Biochemist: Our target is plastocyanin from Dryopteris crassirhizoma, and the binder is a nanobody, numbered sequentially along its chain.

Target: AKVEVGDEVGNFKFYPDSITVSAGEAVEFTLVGETGHNIVFDIPAGAPGTVASELKAASMDENDLLSEDEPSFKAKVSTPGTYTFYCTPHKSANMKGTLTVK

Starting design: QVQLVETGGGLVQAGGSLRLSCATSGFNIRFYMLGWYRQAPGKERELVASIFSGDYIKYADSVKGRFTISRDNAKNTISLEMNSLKPDDTAVYYCNIRGGIRGRRDNWGQGTQVTVSS

Predicted starting complex, target first:
Amino acid sequence: AKVEVGDEVGNFKFYPDSITVSAGEAVEFTLVGETGHNIVFDIPAGAPGTVASELKAASMDENDLLSEDEPSFKAKVSTPGTYTFYCTPHKSANMKGTLTVK
Amino acid sequence: QVQLVETGGGLVQAGGSLRLSCATSGFNIRFYMLGWYRQAPGKERELVASIFSGDYIKYADSVKGRFTISRDNAKNTISLEMNSLKPDDTAVYYCNIRGGIRGRRDNWGQGTQVTVSS
């Protein structure tokens, strides 16, 4: 699956912002536009440690951003469920999305 | 080649002010979280303030209200305005990219010394 991160006019959005994949299917996030963004998964309260570890591995470091030099990031989540993700510097502007793993 | 060069340090009396500047080259600062760090003798380097476009700014509690970080994309610089300086602010100040760039986090310059006398 493929997700564009941002756009050429500077909106703080993921395109699409709702994605459904099979367990372990890669999601490739690719930067669009002139603003840096990242992808960090929320860890649900009470998530099993294995799920929490999986979501951390599927996330960028909160201090790292996609850039013109490093424009893509691949995430994989194998445990079925519905998970949310966001862009760290734009979380307050509701730059977020949903990944459903079947 | 990524370069970050710090200037503006010096000796100042407690209560005084300084403005630090960080000149950057080799990358487009618009895509990165940038920060000012400091290291006092015998201590670990610590983050003092960070900035990203869109009003994403953080400060260490010890400098909040006294220091102001800013950036100038046209000049490829970030700055740190330091007011109400205290002897505890004495350190070498560095700027760097918070998350790193091109797989490297060791892009440190020589830093600029700030010394605050009582």

How does it sit?

Structural biologist: All structures and binding outcomes here are computed, not measured. The nanobody covers mostly loops. Its F31 nestles among target L31, E34, T35, S67 and E68, while its M33, F52 and Y56 gather around target P89. Binder R30, R102 and R105 form salt bridges with target E34, D69 and D64, respectively, and binder Y32 and R98 hydrogen-bond to target S67 and N63.

Biochemist: Our substitutions are all in the binder, and the parent is always the best design so far. How does N28T compare with it?

Structural biologist: It is predicted to bind far worse. N28 in CDR1 only grazes target E68, and the mutant has no reliable placement. So light a contact doesn't explain the loss.

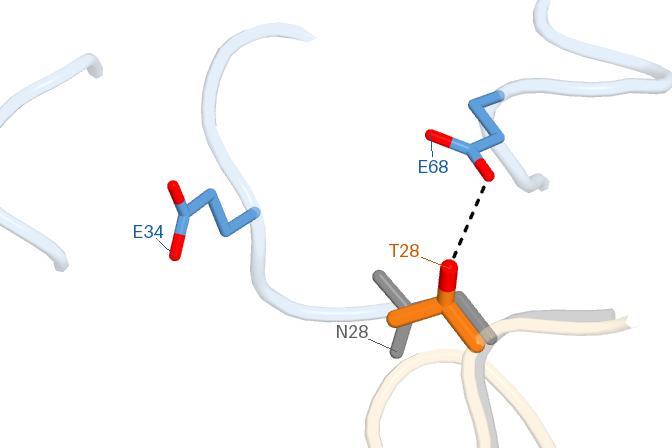
N28T near target E34 and E68, with the old side chain gray, the new one orange and target residues blue. Throughout, dashed lines are the polar contacts of just the one model drawn; some don't hold up in repeat predictions, and the text doesn't count them.

Biochemist: Does M33E with R102S make the binder less effective?

Structural biologist: Yes, much less, in the prediction. M33 lies against target N63, L65, T88 and P89, while R102 pairs with D69. The mutant's position is uncertain. A carboxylate on a largely nonpolar patch and a lost salt bridge could each hurt.

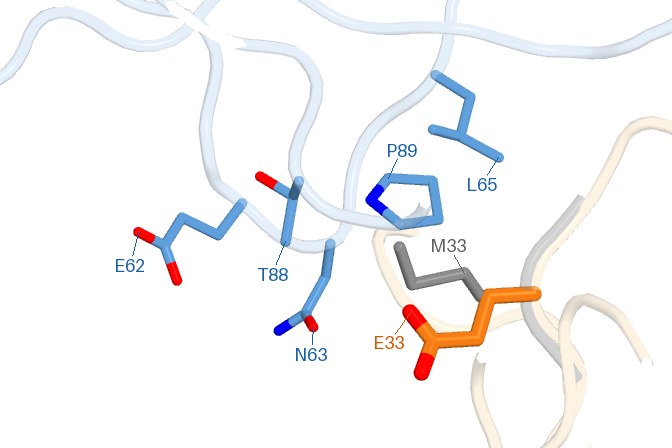
M33E on the parent's pose, near target N63, L65, T88 and P89.

Biochemist: Would N28S with R105Y leave binding unaffected?

Structural biologist: No, predicted binding drops sharply, and no clear arrangement emerges. Besides shortening residue 28, this removes the CDR3 charge that pairs with target D64, a salt bridge tyrosine cannot make.

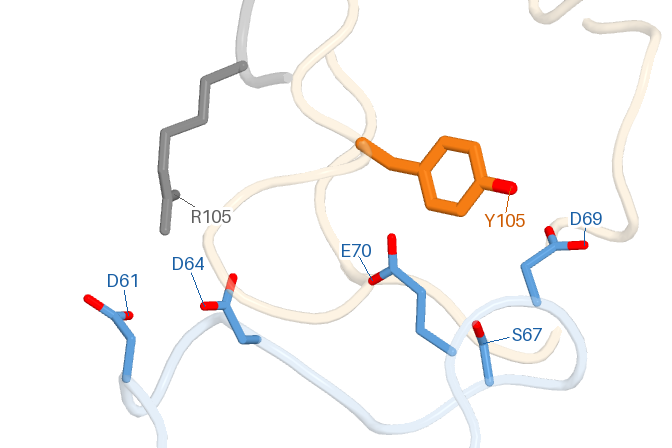
R105Y on the parent's pose, near target D64, D69 and E70.

Biochemist: How does G99T compare with the parent?

Structural biologist: Its computed binding is much worse. G99 in CDR3 just brushes target N63 and D64, and the mutant cannot be placed with certainty. A branched side chain may crowd the loop or restrict its backbone.

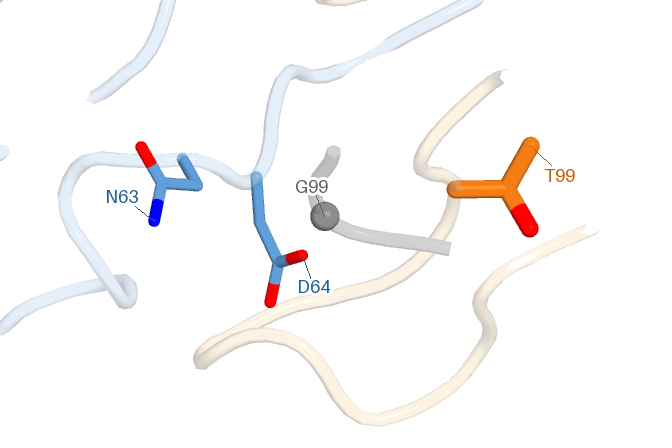
G99T on the parent's pose, beside target N63 and D64.

Biochemist: Does N28S alone weaken the binder?

Structural biologist: Yes, it is predicted to bind worse, with an uncertain pose. The faint contact with target E68 again explains little. The drop is smaller than with R105Y included, suggesting that losing the arginine carries its own cost.

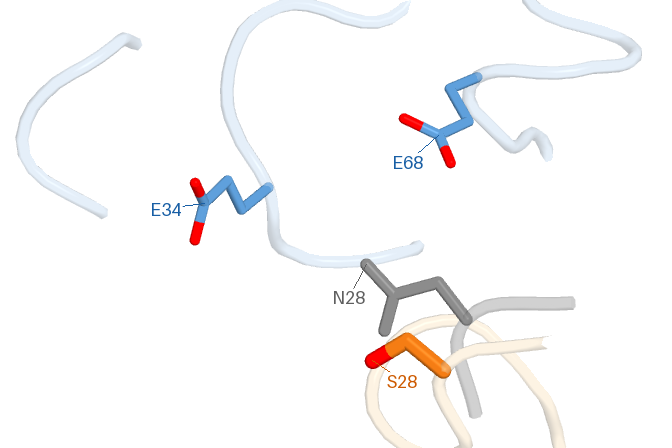
N28S near target E34 and E68.

Biochemist: Is binding unchanged by Y56Q with R98D?

Structural biologist: No, it is expected to fall steeply, and the docking is unresolved. Y56 in CDR2 rests on target T88 and P89, and R98 in CDR3 hydrogen-bonds to N63. The mutant loses a ring and brings negative charge toward an acidic loop, and either could be responsible.

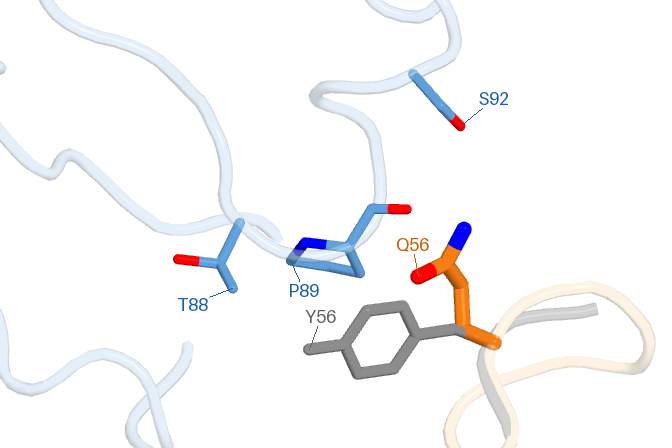
Y56Q on the parent's pose, near target T88, P89 and S92.

Biochemist: Where does N28L with S53A stand?

Structural biologist: Far below the parent in predicted binding, with no dependable pose. S53 in CDR2 has no lasting target contact, and N28 has little, so contacts don't account for it. Since threonine and serine also fare poorly at 28, asparagine may help shape CDR1.

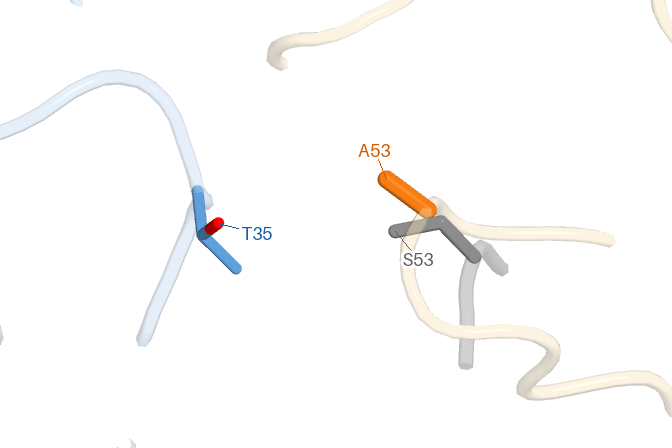
S53A near target T35.

Biochemist: Does F52Y with I101V make the binder less effective?

Structural biologist: No, it is predicted to be more effective, and this mutant becomes the parent. Y52 in CDR2 keeps phenylalanine's packing against target T35, L65 and P89 and adds a hydrogen bond to the G36 backbone, plausibly through its hydroxyl. In CDR3, I101 only skimmed target E70, whereas V101 hydrogen-bonds through its backbone to D64. The gain comes despite binder R30 and R102 losing their bridges to E34 and D69, and Y32 its hydrogen bond to S67. Neither substitution can be credited alone.

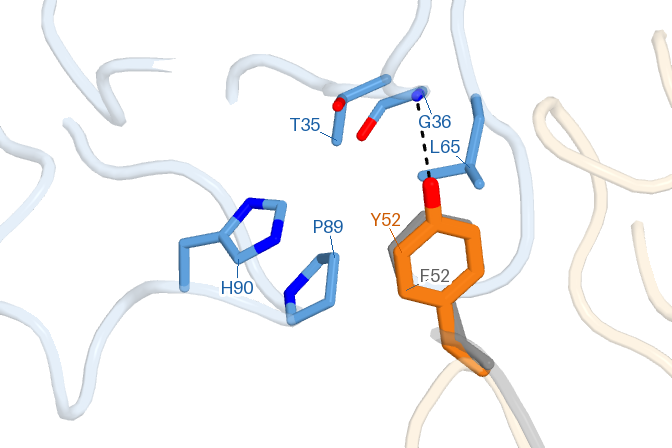
F52Y among target T35, G36, L65 and P89.

Biochemist: Would F31G with M33L leave binding as it is?

Structural biologist: No, modelled binding falls greatly, and the mutant finds no clear seat. Glycine removes the ring lying between the target's E34 and S67 loops, while leucine puts a branched shape against N63, L65 and P89. Lost packing at either site could explain it.

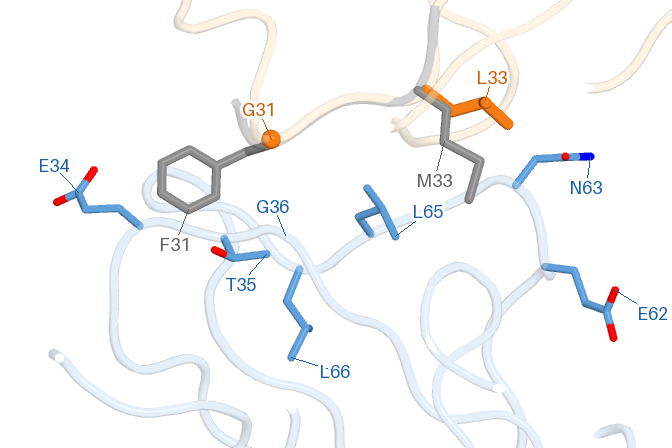
F31G and M33L on the parent's pose, near target E34, T35, N63 and L65.

Biochemist: How does Y52N with G103R compare?

Structural biologist: Predicted binding is far worse, and the placement doubtful. Asparagine probably cannot span Y52's contacts with target T35, G36, L65 and P89. G103's backbone hydrogen-bonds to target D64, and arginine might disturb that despite its complementary charge.

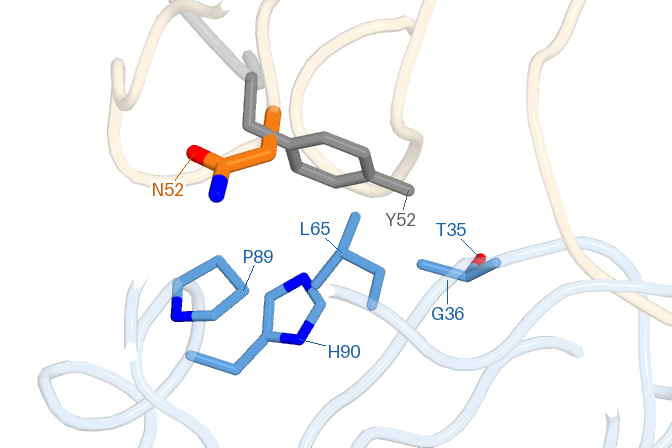
Y52N near target T35, G36, L65 and P89.

Biochemist: Does G103S by itself reduce binding?

Structural biologist: Yes, greatly, according to the prediction, and the pose is unreliable. Even a small side chain seems unwelcome, perhaps because the loop needs glycine's freedom to present its backbone to target D64.

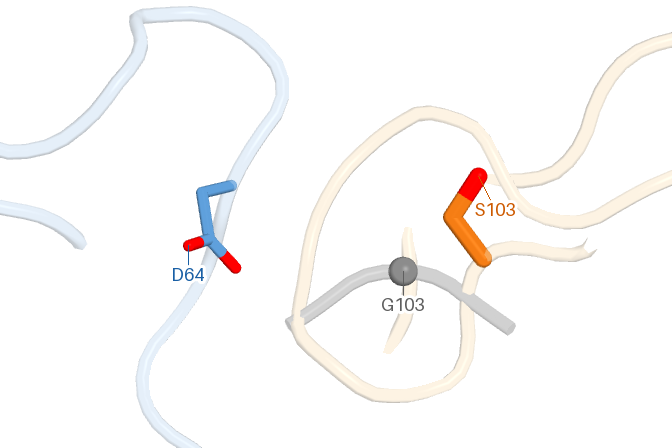
G103S beside target D64.

Biochemist: Is binding unaffected by F31H with R102K?

Structural biologist: No, computed binding drops steeply, with no settled pose. Histidine makes the ring at 31 more polar. In this parent, R102 touches target M60, pairs with E70 and hydrogen-bonds to D64 and the backbones of E70 and S72. Lysine keeps the charge but lacks the branched guanidinium suited to such a network. Either change may matter.

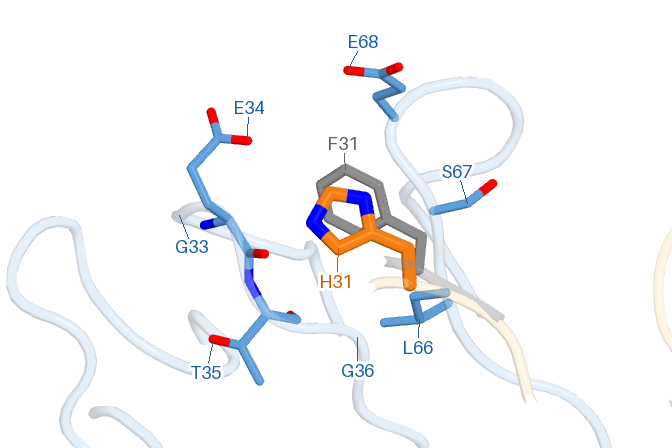
F31H on the parent's pose, near target E34, T35, S67 and E68.

Biochemist: How does G99T with G100Y fare against the parent?

Structural biologist: Much worse in predicted binding, and its position is unclear. G99 skirts target N63 and D64, and G100's backbone hydrogen-bonds to D64. Added bulk may distort this stretch, but G99T already hurt the earlier parent, so tyrosine's share is unknown.

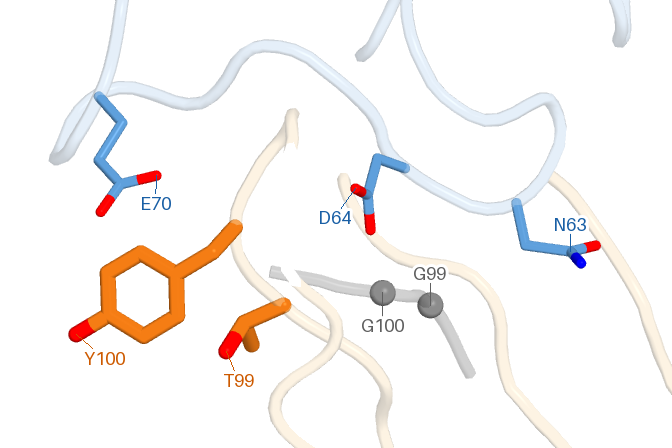
G99T and G100Y on the parent's pose, near target N63, D64 and E70.

Biochemist: Does G103P make the binder less effective?

Structural biologist: Yes, far less, as modelled. The backbone hydrogen bond to target D64 disappears, and P103 keeps no consistent target contact. Proline is rigid and lacks an amide hydrogen. Together with serine's result, that suggests a need for glycine itself.

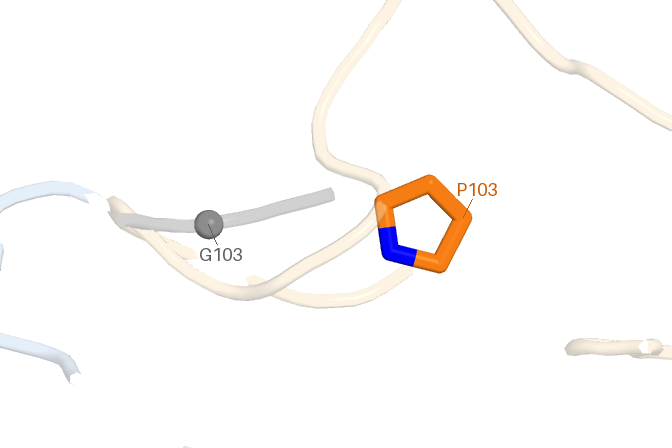
G103P with the parent laid onto the mutant's pose, and no target residue near enough to draw.

Biochemist: Would F31H alone leave binding intact?

Structural biologist: No, predicted binding falls sharply even with R102 retained, and the docking is uncertain. Phenylalanine contacts target L31, E34, T35, S67 and E68. Despite those polar neighbours, the site seems to favor a larger, nonpolar ring.

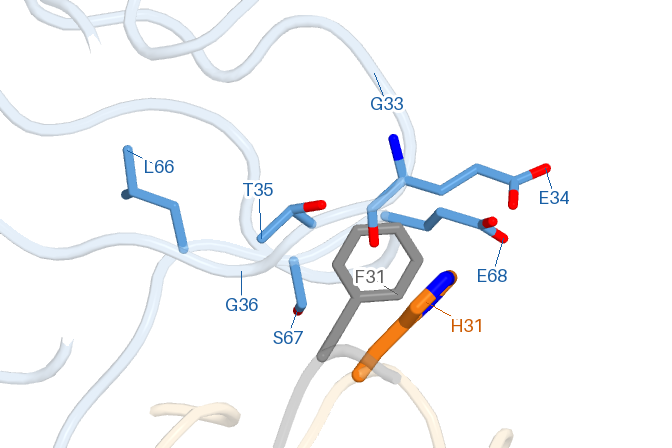
F31H near target E34, T35, S67 and E68.

Biochemist: How does Y56K compare with the parent?

Structural biologist: It is expected to bind far worse and has no trustworthy placement. Tyrosine offers target T88 and P89 a flat face, which flexible lysine cannot. Aromatic rings often stack well on proline, and the glutamine mutant also lacked that ring.

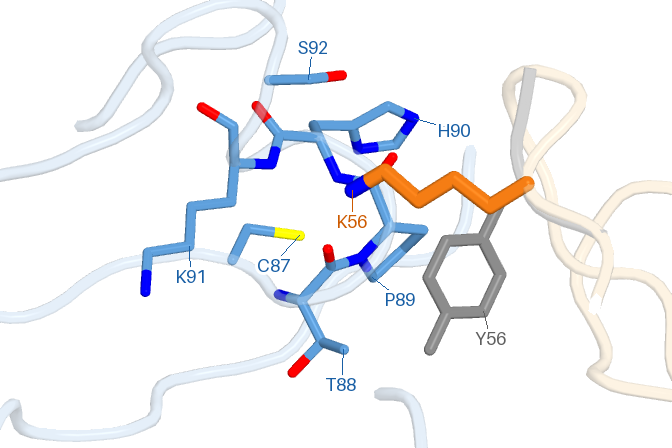
Y56K on the parent's pose, near target T88, P89 and H90.

Biochemist: Does R98L weaken the binder?

Structural biologist: No, it is predicted to bind far better, and becomes the parent. Arginine's hydrogen bond to target N63 gives way to leucine packing against the same residue. Binder M33 trades contact with N63 for T88, and binder R102 and R105 regain salt bridges to D69 and D64. A compact, uncharged side chain may let the surrounding loops seat better.

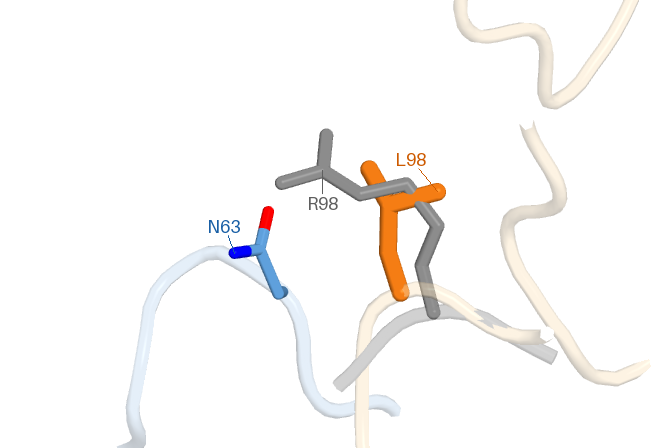
R98L beside target N63.

Biochemist: Is binding unaffected by F31N?

Structural biologist: No, a large drop is predicted, with no well-defined pose. Small, polar asparagine probably cannot fill phenylalanine's place among target L31, E34, T35, S67 and E68, which fits the histidine and glycine mutants.

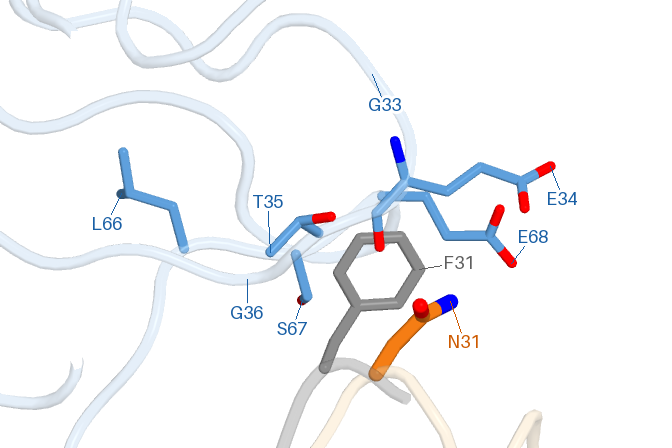
F31N near target E34, T35, S67 and E68.

Biochemist: Which design is best overall?

Structural biologist: The one carrying F52Y, R98L and I101V. It is predicted to bind far better than the start, with a confidently modelled interface.

Final design: QVQLVETGGGLVQAGGSLRLSCATSGFNIRFYMLGWYRQAPGKERELVASIYSGDYIKYADSVKGRFTISRDNAKNTISLEMNSLKPDDTAVYYCNILGGVRGRRDNWGQGTQVTVSS

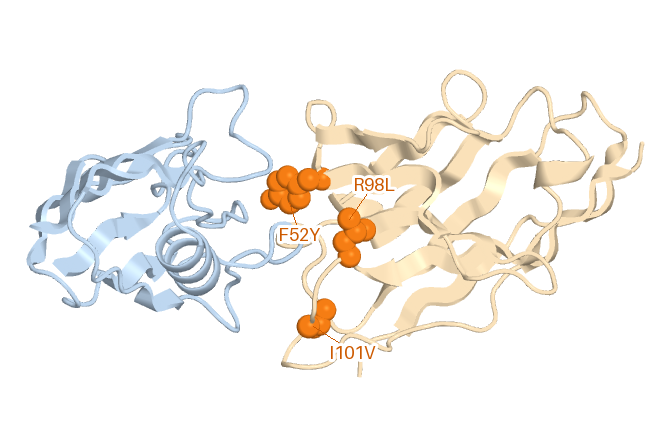
The final complex, with the target pale blue, the binder pale orange and side chains differing from the start as orange spheres.

Biochemist: What does this target want from a binder?

Structural biologist: The predictions favor a packed centre with charges beside it. On the binder, that means phenylalanine at 31 between the target's E34 and S67 loops, tyrosine at 56 on T88 and P89, and leucine at 98 against N63. M33 and Y52 cover target L65 and P89, and arginines at 102 and 105 meet D69 and D64, though these positions were changed only in combination. Binder N28, which finally hydrogen-bonds to target E68, is worth keeping, as are the CDR3 glycines at 99 and 103 and probably G100, whose backbone bonds to D64.

The predictions disfavor smaller polar residues at 31, losing the ring at 56 and adding side chains to those glycines. More tentatively, they disfavor acidic residues at 33 or 98. An acidic target doesn't reward positive charge everywhere: lysine at 56 fares poorly, and leucine outdoes arginine at 98.